The target is the ribosome-associated translation inhibitor RaiA from a Dependentiae bacterium.

Target sequence: MQKRIVYKGMESTPVLEEFANKHLEKVEKLLDPQRTPIVIDLVLENAAVHSHHKVTLSLKTPEYNLIASHEGPEMYQEIDRVTDKMVREIRRAKERLDSIHKGKNDN

Starting minibinder sequence: MAERIFRALERGDISDREIVDFLDELLRRGNDDEFVAARLMDAVYRAVRRSPGGDALARAIERLQYSFVAGRIDPRQVFRRLRELYQRAARQ

Folding the sequences together gives this model.
Amino acid sequence: MQKRIVYKGMESTPVLEEFANKHLEKVEKLLDPQRTPIVIDLVLENAAVHSHHKVTLSLKTPEYNLIASHEGPEMYQEIDRVTDKMVREIRRAKERLDSIHKGKNDN
Amino acid sequence: MAERIFRALERGDISDREIVDFLDELLRRGNDDEFVAARLMDAVYRAVRRSPGGDALARAIERLQYSFVAGRIDPRQVFRRLRELYQRAARQ
């Protein structure tokens, strides 16, 4: 697994990094660790205008190529929202794969 | 609930007295929320770093952050230590 947290327009702190890693665990739990490569990129950006943060989460695996983002005034809230959104995207993708495996004919 | 304090920290529109009062309220209510503790340490760290002469306090807060992520202190200990740091800085 390759996991990277990128900070743009801001410095990391120990608590921000720990908070981000804890929330990424929600995404990691949904992945098969044997289906490699697994690439997770989380970008935490403080925009030029203060009180505005953008969080972008990218997931690339053999099964998934997904991206989620959120913007708002509170970095910690945006991390939580983005990781929850990625969880929903993964579940939606799994449902599509399950439909294919139920033997539906490709029309 | 705490959004007014966090916004005031972000803008630099908050006094040391207001920060101490907020910490006292968190302790009085028995707050032990890891999210609140982490967010508050980060907000005060960034605010203090911008202040002239804030380097010593910023370093003390950073040490507190390391202790917290290492699991050596819990959120209530974070609030107590932050209050102590602000009270000590006011005495100087």
């Amino acid at each position: 697994m390759q996991k990277r947290i990128v900070y743009k327009g801001m410095e990391s702190t120990p608590v921000l990094e720990e908070f981000a890693n804890k929330h990424l665990e929600k995404v990691e739990k949904l992945l098969d660790p044997q289906r490699t490569p697994i690439v997770i990129d989380l970008v935490l950006e403080n925009a030029a205008v203060h009180s505005h943060h953008k969080v972008t989460l990218s997931l690339k695996t053999p099964e998934y190529n997904l991206i989620a983002s959120h913007e708002g005034p509170e970095m910690y809230q945006e991390i939580d929202r983005v990781t929850d959104k990625m969880v929903r995207e993964i579940r939606r993708a799994k449902e599509r794969l399950d439909s294919i495996h139920k033997g539906k004919n490709d029309n | 609930m705490a959004e007014r304090i966090f916004r005031a920290l972000e803008r630099g529109d908050i006094s040391d007295r207001e920060i101490v009062d907020f910490l006292d309220e968190l302790l009085r209510r028995g707050n032990d929320d890891e999210f609140v503790a982490a967010r508050l340490m980060d907000a005060v760290y960034r605010a203090v770093r911008r202040s002239p002469g804030g380097d010593a306090l910023a370093r003390a807060i950073e040490r507190l952050q390391y202790s917290f992520v290492a699991g050596r202190i819990d959120p209530r200990q974070v609030f107590r230590r932050l209050r102590e740091l602000y009270q000590r800085a006011a005495r100087q």

All structures and effects on binding described here come from computational prediction, not from laboratory measurement.

The first step makes four mutations in the binder: A38Y, R39Y, D42H and V69I. Originally, A38 grazes target V15 and Y76, R39 forms a salt bridge with target E74, D42 hydrogen-bonds to target T13, and V69 rests against target P14, V15 and E18. The variant is predicted to bind more weakly, so the starting design remains the reference, the best design so far and the basis for the next step. No reliable binding arrangement emerges. Three new rings close together on helix 3 may crowd the interface, but no single mutation can be blamed.

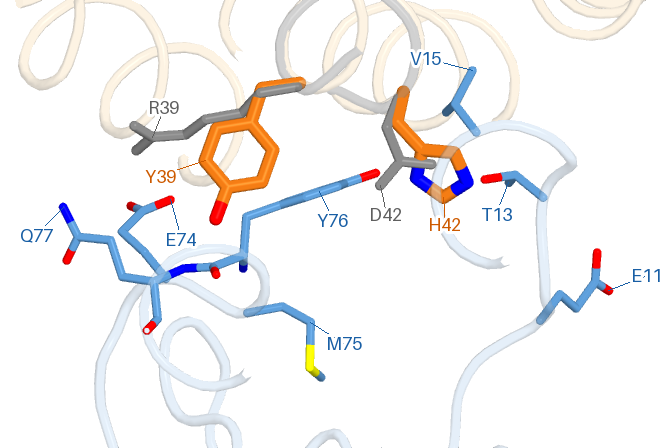
R39Y and D42H laid onto the reference pose, with old side chains gray, new ones orange, and target residues, including T13, E74 and Y76, blue. Dashes in these pictures mark polar contacts in a single prediction; the text follows the consensus of the predictions, so the two can differ.

Next come E10R, F35L, R39Q and V69E. Binder E10 touches target S51, F35 lies against target F19 and Y76, R39 pairs with target E74, and V69 meets target P14, V15 and E18. Predicted affinity falls, and the binder's placement becomes uncertain. Plausible causes include the loss of a salt bridge and a new negative charge beside target E18.

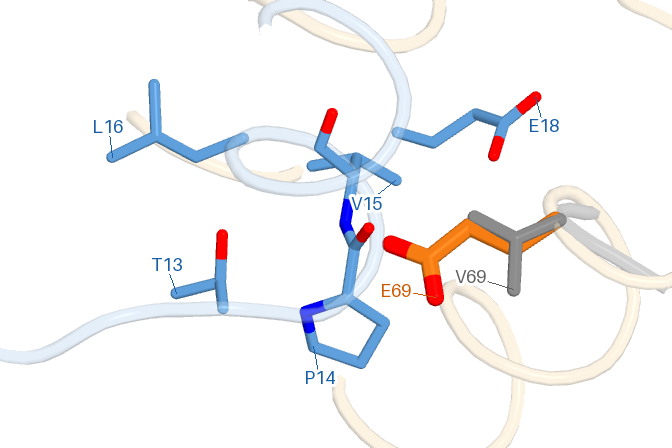
V69E overlaid on the reference pose near target P14, V15 and E18.

D42E, Y45E, R49A and Q65E follow. Binder D42 and Y45 both contact target T13, R49 forms a salt bridge with target E11, and Q65 leans on target P14 and V15. The variant scores below the reference and has no well-defined pose. Every mutation makes the binder more negative, which may suit a site bearing target E11, E18 and E74 poorly.

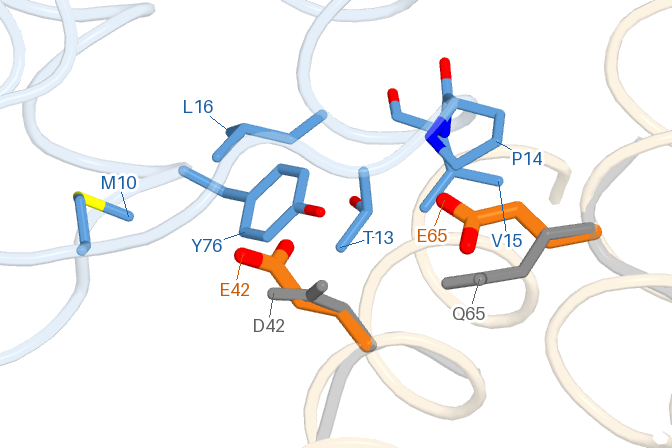
D42E and Q65E on the reference pose, with target T13, P14, V15 and Y76.

The next step combines V48A, Q65D, V69Y and V78A. Binder Q65 and V69 share target P14 and V15, whereas V48 and V78 make no lasting target contact. The set is predicted to be harmful, and its contacts cannot be assigned with confidence. Aspartate may be a poor neighbor for nonpolar target residues, and trimming two valines could loosen the binder's own fold.

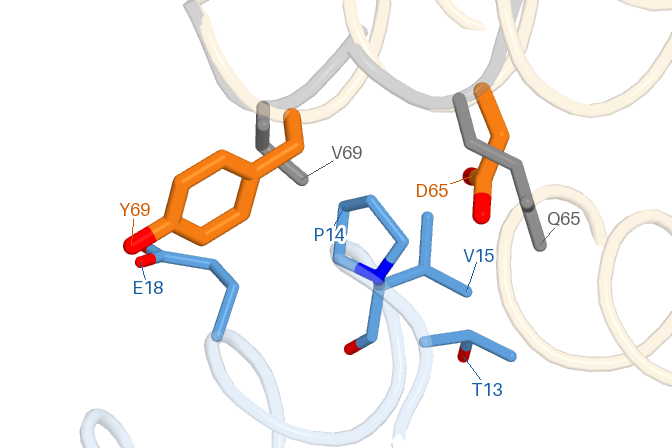
V69Y and Q65D superimposed on the reference pose beside target P14, V15 and E18.

D16Y, A38L, R49M and Q65A are then made together. Binder D16 has no steady partner, A38 only brushes target V15 and Y76, R49 pairs with target E11, and Q65 touches target P14 and V15. This design is predicted to bind far more tightly and becomes the reference, carrying all four mutations forward.

The binder shifts on the target. Its L38 now sits against target F19 and Y76, A65 touches target V15, and neither Y16 nor M49 makes steady contact. Binder F35 trades target F19 for Q77 and D80, and M41 gains target V15. The salt bridges to target E11 and K22 disappear, as does the contact of binder R39 with target Y76. Better nonpolar packing probably outweighs these losses, although the step does not isolate any one mutation.

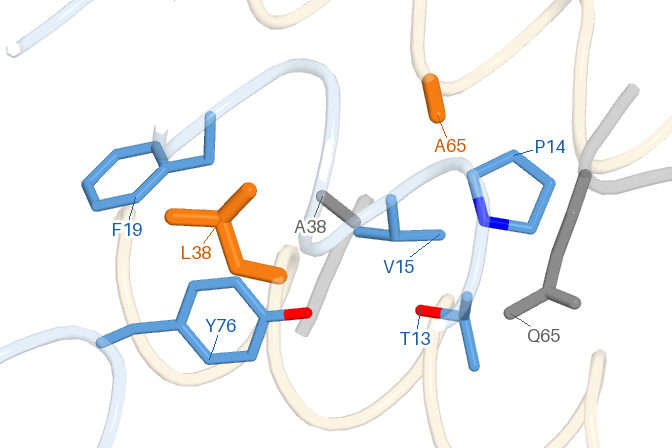
A38L and Q65A with target P14, V15, F19 and Y76.

The new reference receives E3Q, R39F, D42G and Y45F. Binder E3 lies near the like charge of target E74, with which R39 forms a salt bridge. Binder D42 hydrogen-bonds to target T13 and Y76, and Y45 covers target T13 and P14. Predicted affinity falls sharply, and no dependable pose is found. Glycine cannot supply the side-chain hydrogen bonds and tends to destabilize helices, which may be part of the cause.

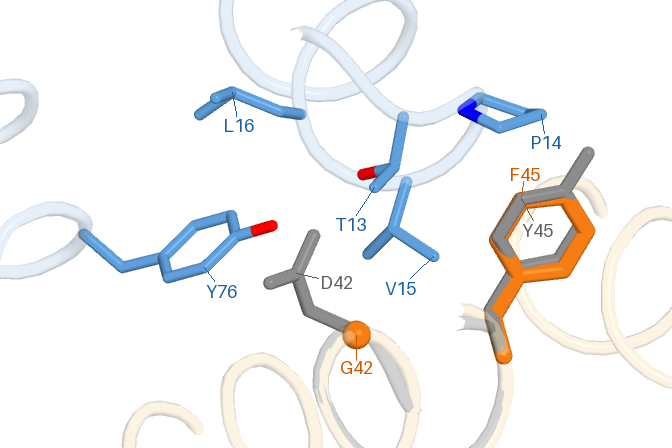
D42G and Y45F placed on the reference pose, with target T13, P14 and Y76.

Another step introduces L38A, Y45P, R46K and V69I. Binder L38 contacts target F19 and Y76, Y45 touches target T13 and P14, R46 hydrogen-bonds to the backbone of target E11, and V69 now meets target E18, F19 and K22. The variant scores far below the reference, with its position unresolved. Proline probably disrupts helix 3, and alanine gives up much of leucine's surface, but the individual effects cannot be separated.

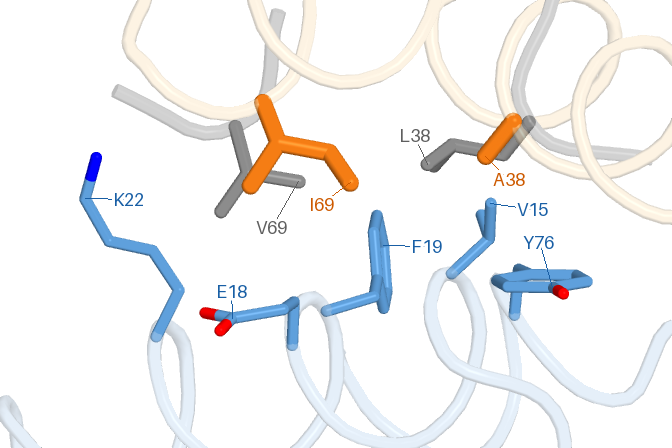
V69I and L38A among target E18, F19, K22 and Y76.

M41Y alone replaces a binder methionine that rests on target V15. The mutation is predicted to be very harmful. The complex loses its defined arrangement, suggesting that a space suited to a slender, flexible chain cannot take a rigid ring.

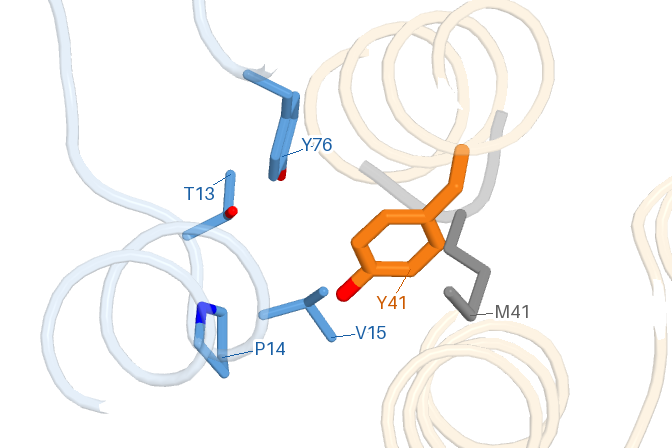
M41Y near target T13, P14, V15 and Y76.

A70V alters a helix 4 residue that only just reaches target K22. The design is predicted to bind more weakly. Valine makes the same marginal contact, so the contacts do not explain the result, though its lower preference for helices might contribute.

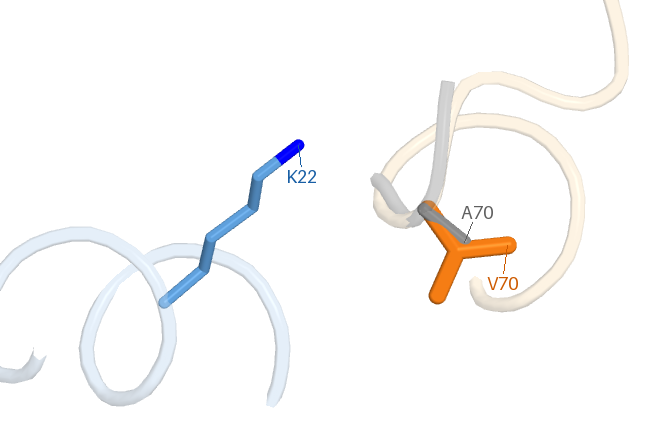
A70V beside target K22.

A70E gives the same binder alanine, at the fringe of target K22, a negative charge. The mutation is predicted to be harmless, scoring about level with the reference, and is not kept. Glutamate makes no steady target contact: an opposite charge nearby does not guarantee a salt bridge.

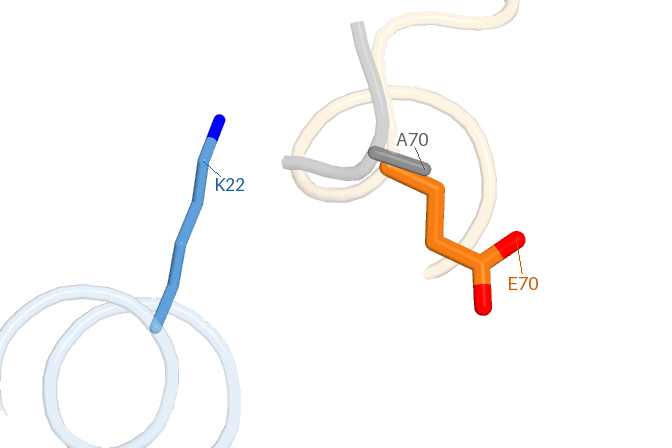
A70E beside target K22.

F35M removes a helix 3 ring that lies against target Y76, Q77 and D80. Predicted affinity falls. Methionine retains target Y76 and Q77 but loses D80, so the broad face of phenylalanine appears to cover this stretch of target helix better.

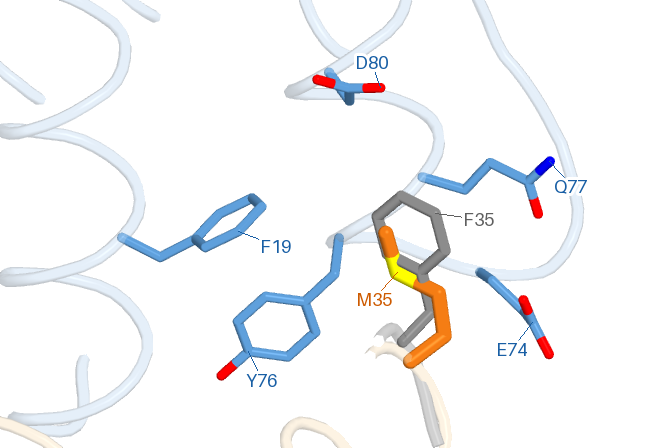
F35M with target Y76, Q77 and D80.

R39L replaces the binder arginine that both touches target E74 and forms a salt bridge with it. The variant scores below the reference. Leucine contacts target E74 and Y76, but the added nonpolar contact apparently does not make up for the long, charged side chain.

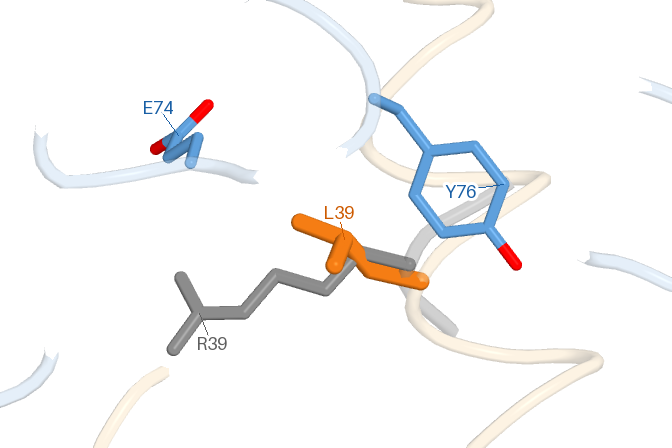
R39L next to target E74 and Y76.

With L38E, a carboxylate takes the place of the binder leucine that meets target F19 and Y76. The design is predicted to bind far more weakly and cannot be placed reliably. Burying a charge against aromatic rings probably costs hydration without offering a compensating partner.

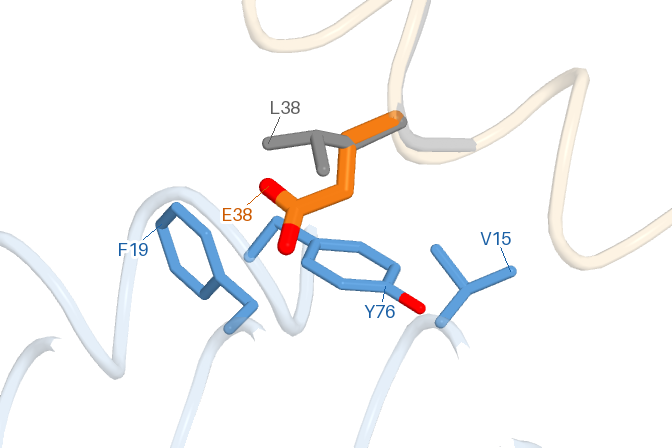
L38E laid onto the reference pose, with target V15, F19 and Y76.

R39H returns to the binder arginine paired with target E74. This mutation is predicted to be harmful. Histidine hydrogen-bonds to that glutamate but forms no salt bridge. Being shorter and mostly neutral, it is likely a poorer match for the acidic loop residue.

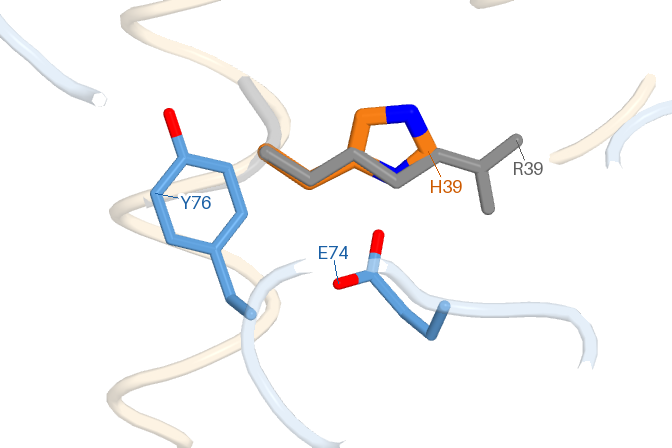
R39H next to target E74 and Y76.

L38Y sets an aromatic ring where the binder's leucine touches target F19 and Y76. Predicted affinity falls. Tyrosine keeps both partners, but target F19 gains contact with binder F35 and loses it with binder V69. The larger ring seems to disturb the neighboring packing, so size probably matters here along with nonpolar character.

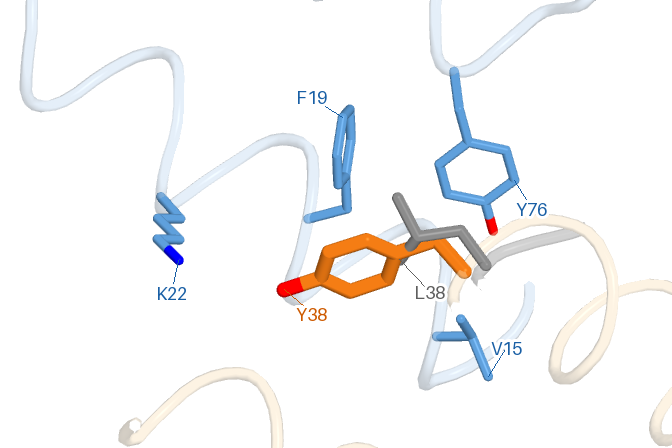
L38Y among target V15, F19, K22 and Y76.

E34M, F35Y, M41W and Y45I all lie on helix 3. Binder E34 grazes target F19, F35 covers target Y76, Q77 and D80, M41 touches target V15, and Y45 meets target T13 and P14. The combination scores far below the reference and yields no trustworthy pose. Crowding by tryptophan would agree with the M41Y result, although the other mutations may share the responsibility.

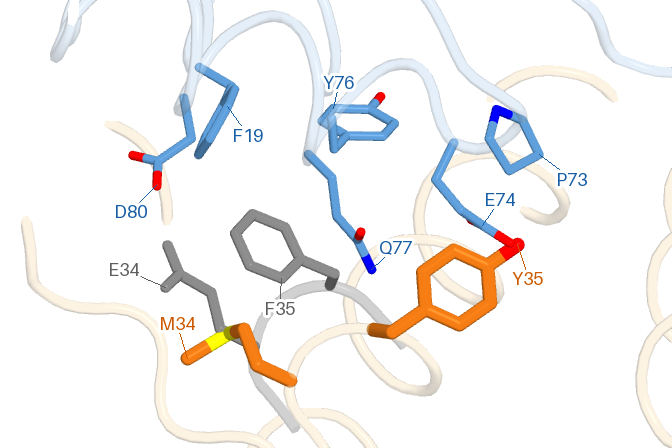
F35Y and E34M overlaid on the reference pose near target F19, Y76, Q77 and D80.

The following step brings E3M, Y45F, E62T and A65I. Binder E3 sits near target E74, Y45 contacts target T13 and P14, E62 touches target P14, and A65 touches target V15. Predicted affinity falls steeply. Binder M3 has no steady partner, F45 keeps only target P14, and T62 scarcely reaches it. Although I65 spans target P14 and V15 and binder L38 gains V15, packing is lost between binder F35 and target D80, binder R39 and target E74, and binder M41 and target V15. Extra bulk at position 65 may wedge the surfaces apart, but that effect is not isolated.

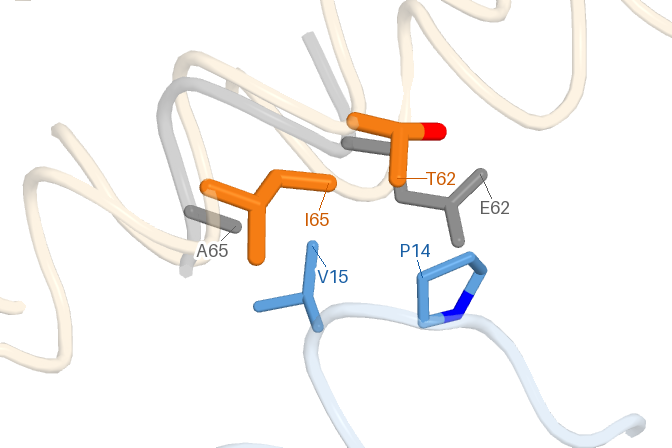
A65I and E62T with target P14 and V15.

V69I is now made by itself. The binder's valine lies against target E18, F19 and K22, and its backbone hydrogen-bonds to that lysine. Predicted affinity rises, and the variant becomes the reference. Isoleucine keeps the same neighbors, though without the hydrogen bond, and binder Y66 gains contact with target P14. One more carbon probably improves the fit along the target helix. The same mutation appeared in two lower-scoring combinations, which shows how little a group's outcome can say about one member.

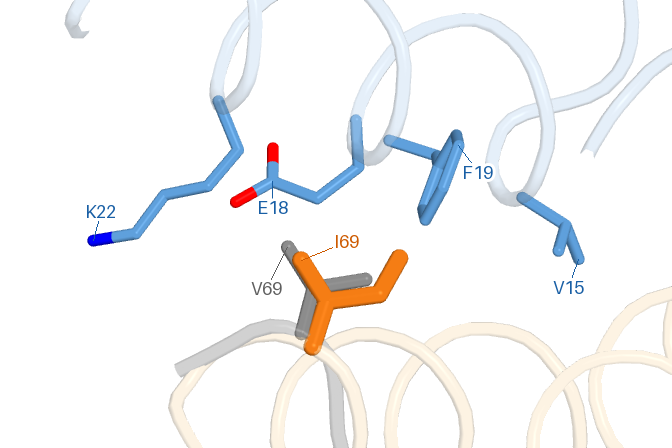
V69I against target V15, E18, F19 and K22.

F35M, R39Y, A65E and I69N are applied to this reference. Binder F35 contacts target Y76, Q77 and D80, R39 touches target E74, A65 meets target V15, and I69 lies along target E18, F19 and K22. The variant is predicted to bind much more weakly, and its pose is uncertain. F35M is already unfavorable alone, and polar side chains facing target V15 and F19 probably add to the cost.

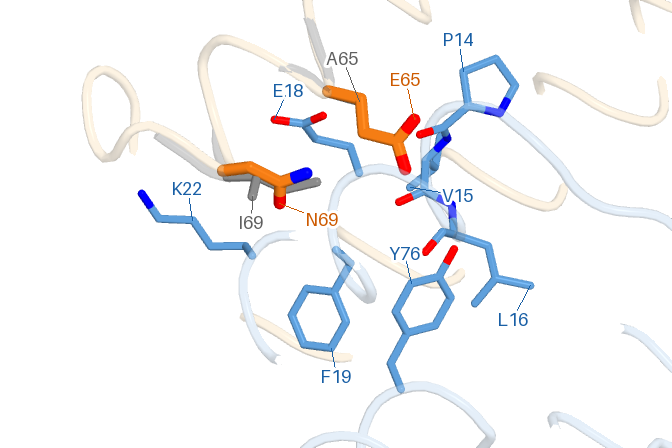
I69N and A65E on the reference pose, with target V15, E18, F19 and K22.

The best design overall carries D16Y, A38L, R49M, Q65A and V69I. It is predicted to bind far more tightly than the starting design, and its interface is modelled with confidence.

Final sequence: MAERIFRALERGDISYREIVDFLDELLRRGNDDEFVALRLMDAVYRAVMRSPGGDALARAIERLAYSFIAGRIDPRQVFRRLRELYQRAARQ

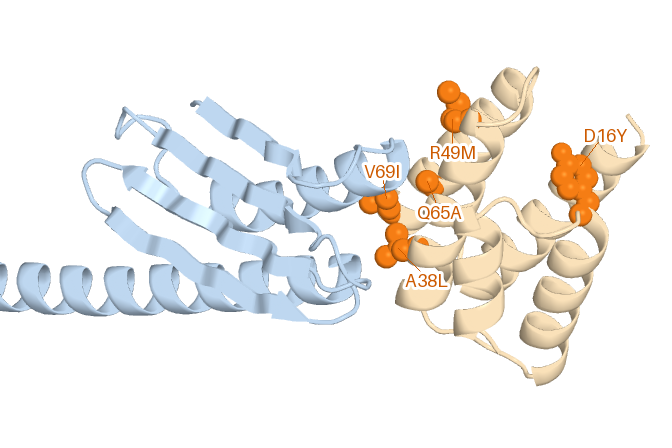
The whole final complex, with the target pale blue, the binder pale orange, and side chains that differ from the start as orange spheres.

The predictions favor a binder whose helices 3 and 4 cover target P14, V15, F19 and Y76 with nonpolar side chains of well-matched size. Single mutations give the clearest evidence. Binder position 38 prefers leucine to tyrosine or glutamate against target F19 and Y76. Position 35 prefers phenylalanine to methionine over target Y76, Q77 and D80, position 41 prefers methionine to tyrosine beside target V15, and position 69 prefers isoleucine to valine along target E18, F19 and K22. A small residue at binder position 65 also appears suitable, though it is tested only in combinations.

Around this patch, the predictions favor arginine over leucine or histidine at binder position 39, next to target E74, even though the final model shows contact there without a clear salt bridge. The best design also keeps D42 hydrogen-bonded to target T13 and Y76, R46 bonded to the backbone of target E11, and Y45, E62 and Y66 around target P14, none of them varied alone. It does without the original salt bridges to target E11 and K22, and neither replacement at binder position 70 helps. The changes most clearly disfavored are a negative charge at position 38 and a bulky ring at position 41. With less certainty, the predictions also argue against glycine or proline within helix 3 and against acidic residues facing target V15.